# Editing a nanobody against an ABM domain-containing protein

The target was an ABM domain-containing protein from Pseudoteredinibacter.

Target sequence: MQNSVIELVTFRCKDGVSQDAMTKTANAMEAFLHSQNGFIYRSLSRDEDDVWHDIIYWQTQEAAKQAGENFMRDAQCQDMMAHIDPKSVRMRHMQACSEIISCES

Starting nanobody, numbered sequentially along the chain: QVQLVESGGGLVQAGGSLRLSCGASGTDGWIIQMGWYRQASGKQRELVASILYFGLADYADSVKGRFTISRDNAKNTVYLQMNSLKPEDTAVYYCKATVQDSVRRDEYWGQGTQVTVSS

This is the structural model for those sequences.
């Protein structure tokens, strides 16, 4: 059984972009993400230095790569990207070595 | 063995256009970022444009509105459309790729392609 592929993107917003504006565009991606094969989980958070952390779990590397292709063409994804300072972006992908999920029973 | 192959350079009159291409091969990893840098004779290499895996682009101020970067991830290829060329754009243009696999993150450079803009 293969563990998830984790996509981590950190960034700052462009000047004048509010937390609410970024959060609204991030939430608008819900339908896009649910339409992507292999999507597991996404969180977007902001730390004390105003750096945003977008973390997405994918079932496979192929799923993550295909979603990246689709991301470039999706209107809601483009709306979110328009808020991002491109000079601030750091991105990495990781193969999870250990995953523990809470039991719901 | 990541390899970057550039094409599309040449000689053009001021006001003209060129399209540069750079294809990457030799990796199953992530090509996180691709971009173009240029170096004019006697000057330091400078960023022209870069583009992230998901399409977010960055441009040097001197080329905004004239140059457009794009990428085709299925072909691992980055393009630079250069319009309204000026003599000041004369330089060797280098393709750069940042590639990450499960164990390391490395930067790779092409051999460079000459762009010469005559007045």

Nothing here was measured; all structures and outcomes were computed predictions.

## Variant 1: D28E, G55P

Predicted effect on affinity, D28E with G55P: strongly detrimental. In CDR1, the D28 backbone had hydrogen-bonded to target Q61 and K65, while G55 in CDR2 had grazed target M72 and M81. The variant could not be placed reliably on the target. Proline may have distorted CDR2, though neither edit was isolated. The starting design remained the current lead.

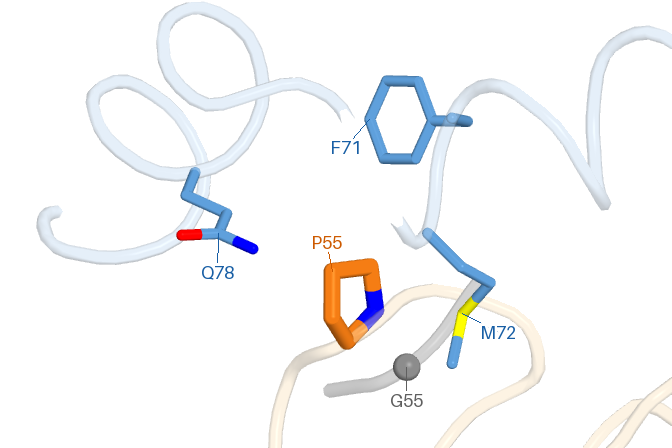
G55P near target F71, M72 and Q78, with the old residue gray, the new one orange and the target blue. Each close-up shows one of several predicted models, with close polar atoms joined by dashes; the text counts only contacts that most of the models share.

## Variant 2: D28E, L56Q, D58Y, Q100N

Predicted affinity for the target after these edits: reduced. In CDR2, L56 had rested against target M81, I84 and P86, and D58 had formed a salt bridge with target K87. In CDR3, Q100 had hydrogen-bonded to the target H93 backbone. The binder shifted, bringing Q56 against target E69 and N100 to target Q78. Losing both hydrophobic and ionic anchors was a plausible cause, and the edits were dropped.

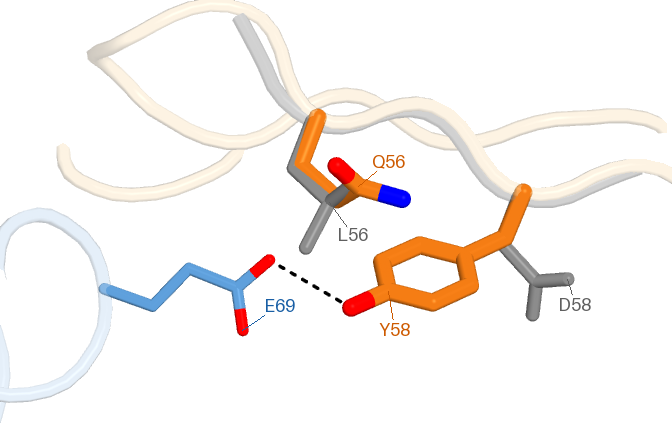
L56Q and D58Y near target E69, with the old binder laid onto the new pose.

## Variant 3: S102L

In comparison to the current lead, the binder carrying S102L showed a predicted gain in affinity. The CDR3 serine had made no lasting contact, whereas leucine reached target V5, Q61, H93, M94 and Q95. The binder's Y59 backbone also gained a hydrogen bond to target K87. The added nonpolar packing apparently outweighed the loss of backbone bonds from binder D28 and G29. S102L was carried forward.

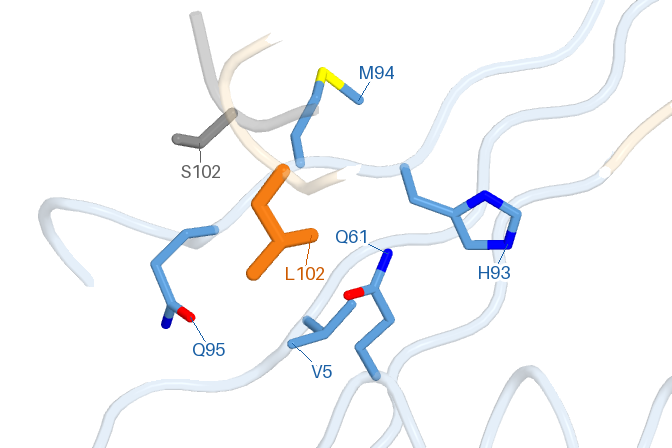
S102L among target V5, Q61, H93, M94 and Q95.

## Variant 4: Y53V, Y59H

Swapped into the current lead, Y53V and Y59H severely impaired modelled binding. In CDR2, Y53 had lain against target G68 and M91. The binder now sat differently, with V53 on target M72 and H59 lacking the backbone bond to target K87. Either edit could have driven the move, and neither was kept.

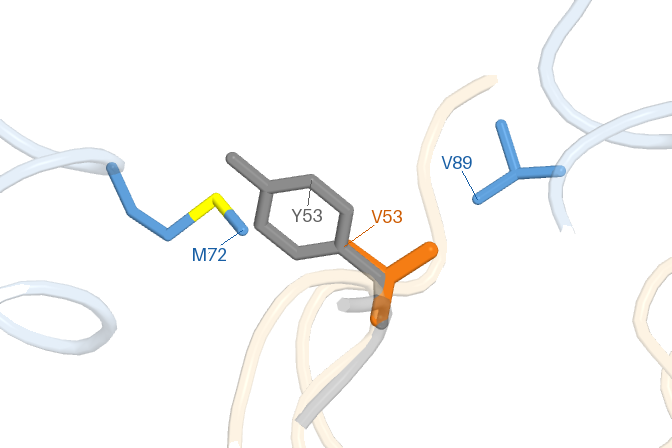
Y53V with target M72 and V89, the old binder laid onto the new pose.

## Variant 5: Y53L, D101G

When Y53L and D101G were introduced, the predicted complex was much weaker. No dependable binding geometry emerged. Binder D101 had only brushed target Q61, but glycine may have loosened CDR3, while leucine removed the ring beside target G68 and M91. Both edits were discarded.

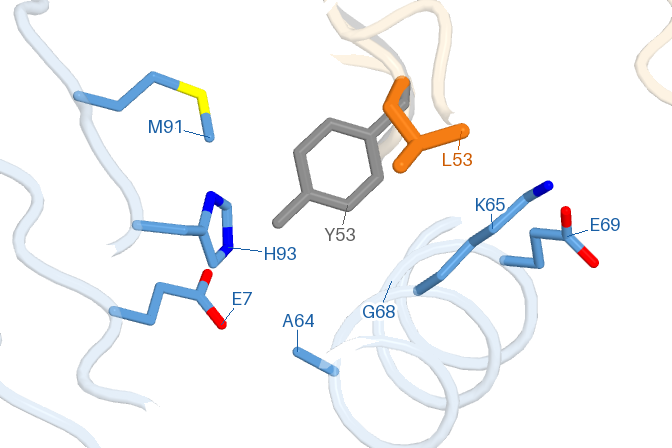
Y53L laid onto the earlier pose, near target G68, M91 and H93.

## Variant 6: Y53R, L102M

Expected effect on affinity, Y53R with L102M: strongly detrimental. The edits put a charge where binder Y53 had met target M91, and a more flexible chain where L102 had covered the patch around target V5. Without a reliable complex, their contributions could not be separated. The current lead stood.

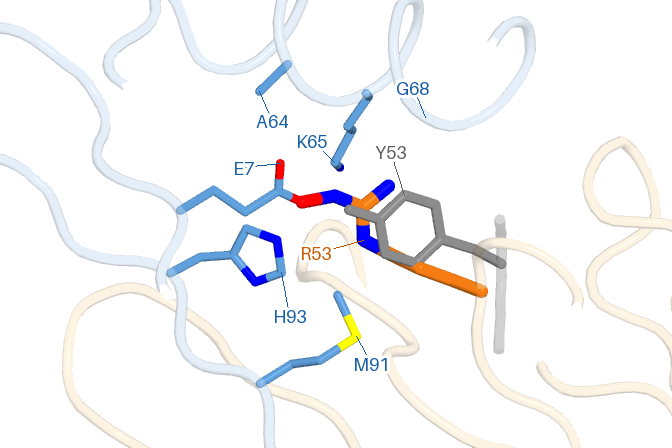
Y53R near target E7, K65, G68 and M91.

## Variant 7: L52F

Computed affinity for the target after L52F: greatly reduced. L52 in CDR2 had contacted target V89; phenylalanine instead met target E69 in a rearranged complex. The larger ring probably did not fit among its neighbours in this design, and it was not adopted.

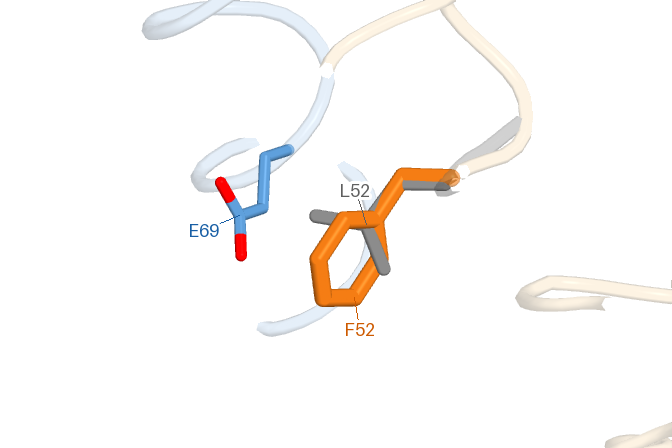
L52F beside target E69, with the old binder laid onto the new pose.

## Variant 8: Y53G

In comparison to the current lead, the binder carrying Y53G showed a large predicted loss of affinity. Tyrosine's packing against target G68 and M91 gave way to glancing contact with G68 and M72. Binder Q100 and R105 gained hydrogen bonds to the target backbone, but these apparently could not offset the missing side chain. Tyrosine stayed.

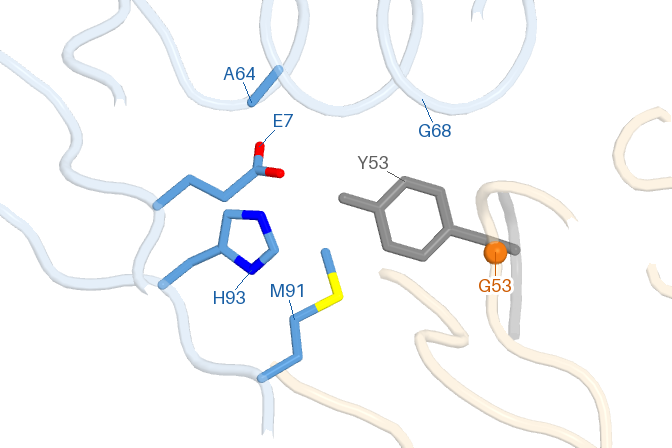
Y53G near target G68, M91 and H93.

## Variant 9: Y53W, D58E

Swapped into the current lead, Y53W and D58E impaired predicted binding. Tryptophan retained target G68 and M91 and reached V9 and V89 as well. However, binder E58 lacked the salt bridge to target K87 despite keeping the charge, and binder Y59 lost its bond to that lysine. The wider packing seemingly did not repay these losses, and the pair was dropped.

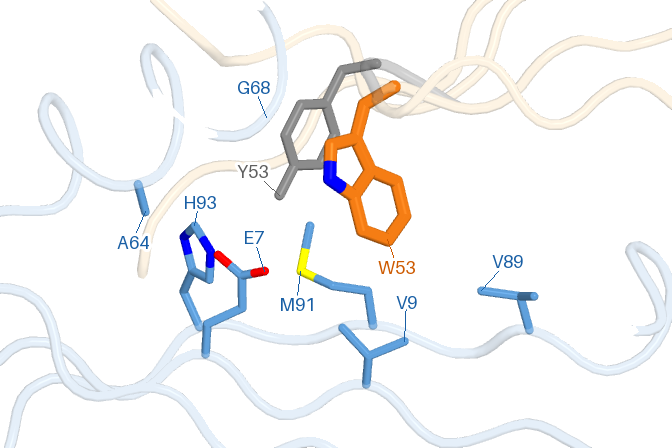
Y53W among target V9, G68, V89 and M91.

## Variant 10: G55R

When G55R was introduced, the modelled complex was far weaker. Glycine had sat at the edge of target M72 and M81; with arginine, no credible pose was found. This CDR2 position may have needed glycine's small size or backbone freedom, so the result echoed the variant containing G55P. Glycine was retained.

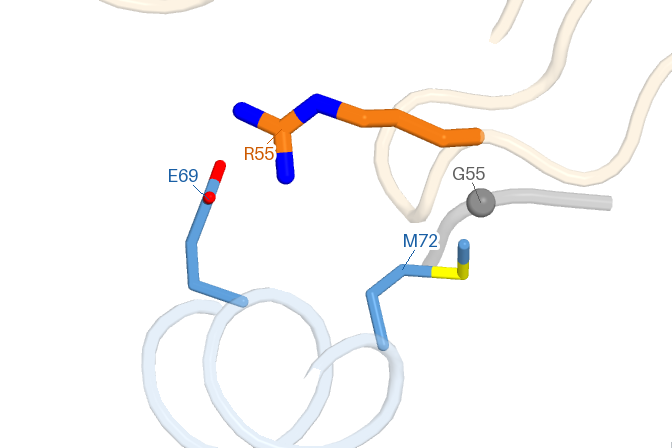
G55R near target E69 and M72.

## Variant 11: Q100D, R105Q

Predicted effect on affinity, Q100D with R105Q: beneficial. Binder Q100 had hydrogen-bonded to target H93; D100 did so too, while also packing against it and bonding to its backbone. Binder R105 had lacked a stable partner, whereas Q105 bonded to the target M91 backbone. A less positive CDR3 may also have suited nearby target R92. Both edits joined the current lead.

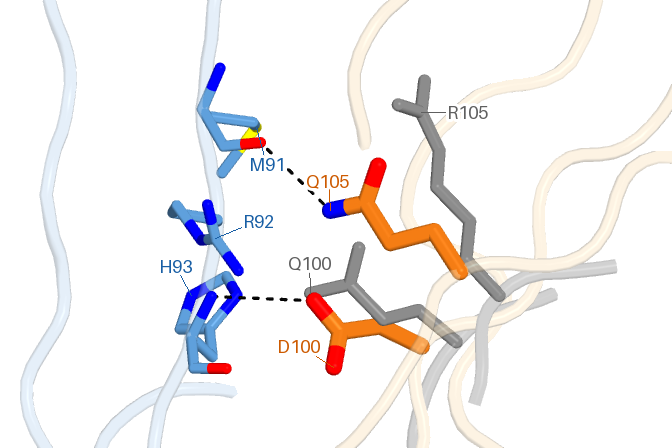
Q100D and R105Q along target M91, R92 and H93.

## Variant 12: F54V, D58L, D100L, L102H

Expected affinity for the target after these edits: sharply reduced. In CDR2, V54 kept phenylalanine's contacts with target G68, F71 and M81 but missed M91, and L58 could not form the salt bridge to target K87. In CDR3, L100 lost the hydrogen bonds to target H93, and H102 only skimmed the patch leucine had covered. Several losses probably added up, and no edit was kept.

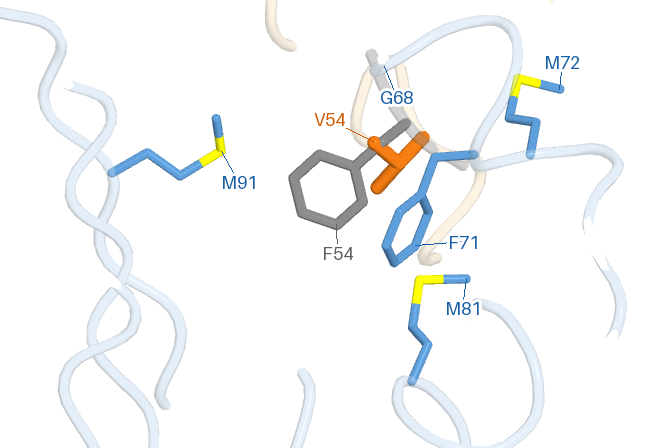
F54V among target G68, F71, M81 and M91.

## Variant 13: Y53L

In comparison to the current lead, the binder carrying Y53L showed a loss of predicted affinity. Here Y53 had hydrogen-bonded to target E7 and contacted G68, M91 and H93. Leucine kept only target G68, presumably for want of tyrosine's reach and hydroxyl. Binder K64 also came near the like-charged target K87. The current lead was unchanged.

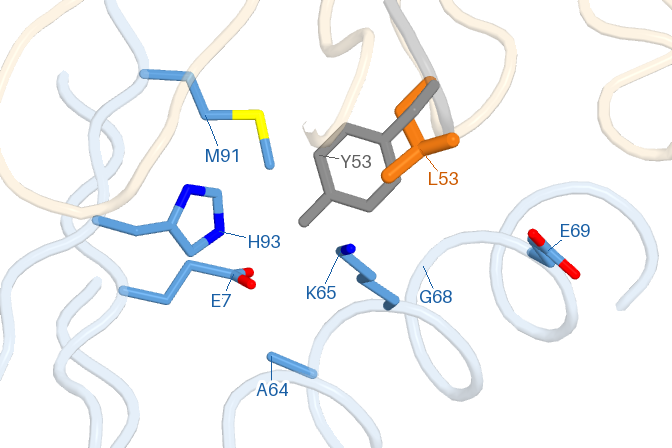
Y53L near target E7, G68, M91 and H93.

## Variant 14: I32V, F54L, G55D, D100Y

Swapped into the current lead, these edits severely impaired computed binding. They shrank binder I32 and F54, which had both touched target M91, replaced the CDR2 glycine, and removed the aspartate bonded to target H93. The resulting pose was too uncertain to reveal which mattered most, and all were discarded.

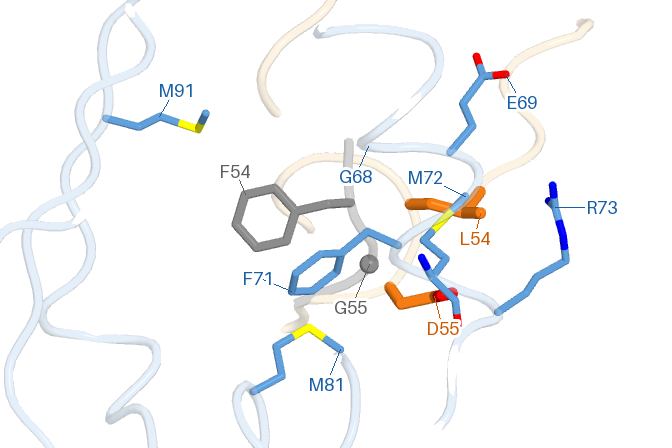
F54L and G55D laid onto the earlier pose, near target F71, M72, M81 and M91.

## Variant 15: I32V, L56M, Y59K, L102D

When these edits were introduced, the predicted complex was much weaker. M56 preserved packing on target M81 and P86, but V32 lost target M91 and K59 lost the bond to target K87. D102 retained only target Q95 from leucine's patch, suggesting that a short, charged chain suited it poorly. A new salt bridge from binder D100 to target R92 did not rescue the variant, which was set aside.

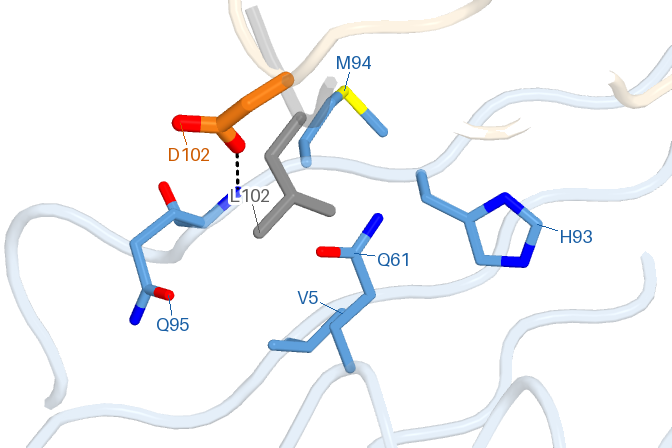
L102D among target V5, Q61, H93, M94 and Q95.

## Variant 16: D28T, W30I, L52F, Y53N

Predicted effect on affinity, these edits together: beneficial. In CDR1, T28 grazed target Q61, and I30 kept tryptophan's contacts with target Q61, K65 and H93 while losing A64. F52 lay on target V89 and M91, as leucine had. N53 gave up tyrosine's packing and its bond to target E7, while binder D100 gained contact with target R92.

The contacts did not readily explain the gain. A smaller residue at binder position 53 may have made room for F52, which had fared badly beside tyrosine, but no variant isolated that pairing. All the edits were kept.

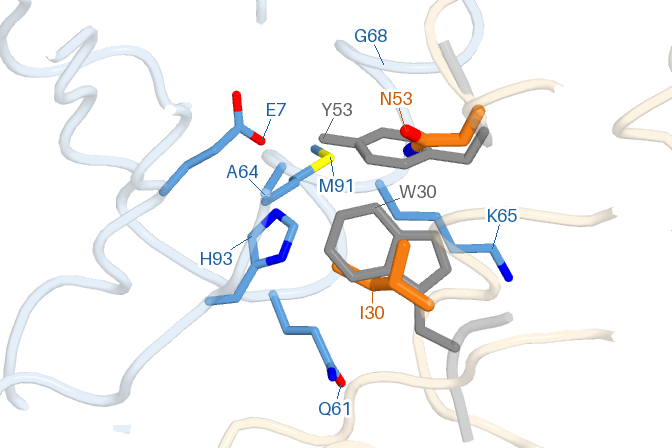
W30I and Y53N near target Q61, K65, G68, M91 and H93.

## The final design

The best design carried D28T, W30I, L52F, Y53N, Q100D, S102L and R105Q, and was predicted to bind far better than the start.

Final sequence: QVQLVESGGGLVQAGGSLRLSCGASGTTGIIIQMGWYRQASGKQRELVASIFNFGLADYADSVKGRFTISRDNAKNTVYLQMNSLKPEDTAVYYCKATVDDLVRQDEYWGQGTQVTVSS

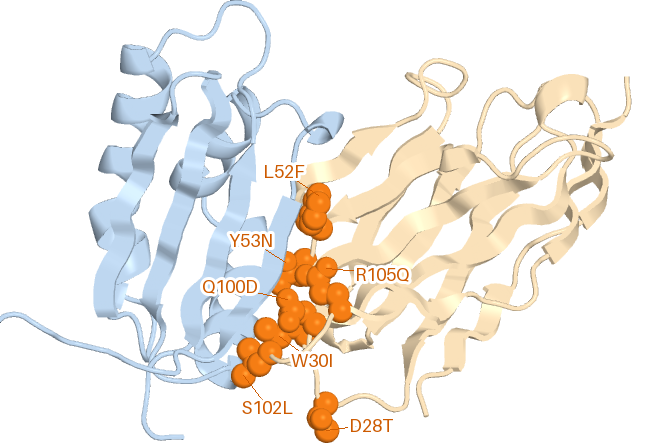
The final complex, with the target pale blue, the binder pale orange and side chains differing from the start as orange spheres.

## What the predictions favored

In CDR3, the predictions favored leucine at 102 against target V5 and the H93 to Q95 strand, the only gain traced to a single edit. They also favored polar D100 and Q105, as a pair, bonding to the target backbone at H93 and M91.

Elsewhere, the preferred interface was largely nonpolar: binder I30 near target K65 and H93, I32, F52 and F54 around target M91, and F54 and L56 against target M81. Aspartate at binder 58 supplied a salt bridge to target K87, supported by the Y59 backbone, although most of these positions were never edited alone.

The predictions disfavored replacing binder G55, and every variant that replaced F54, D58 or L102 lost ground. Positions 52 and 53 appeared to depend on context: L52F, Y53G and Y53L each weakened predicted binding alone, yet F52 with the small, polar N53 was favored alongside the CDR1 edits.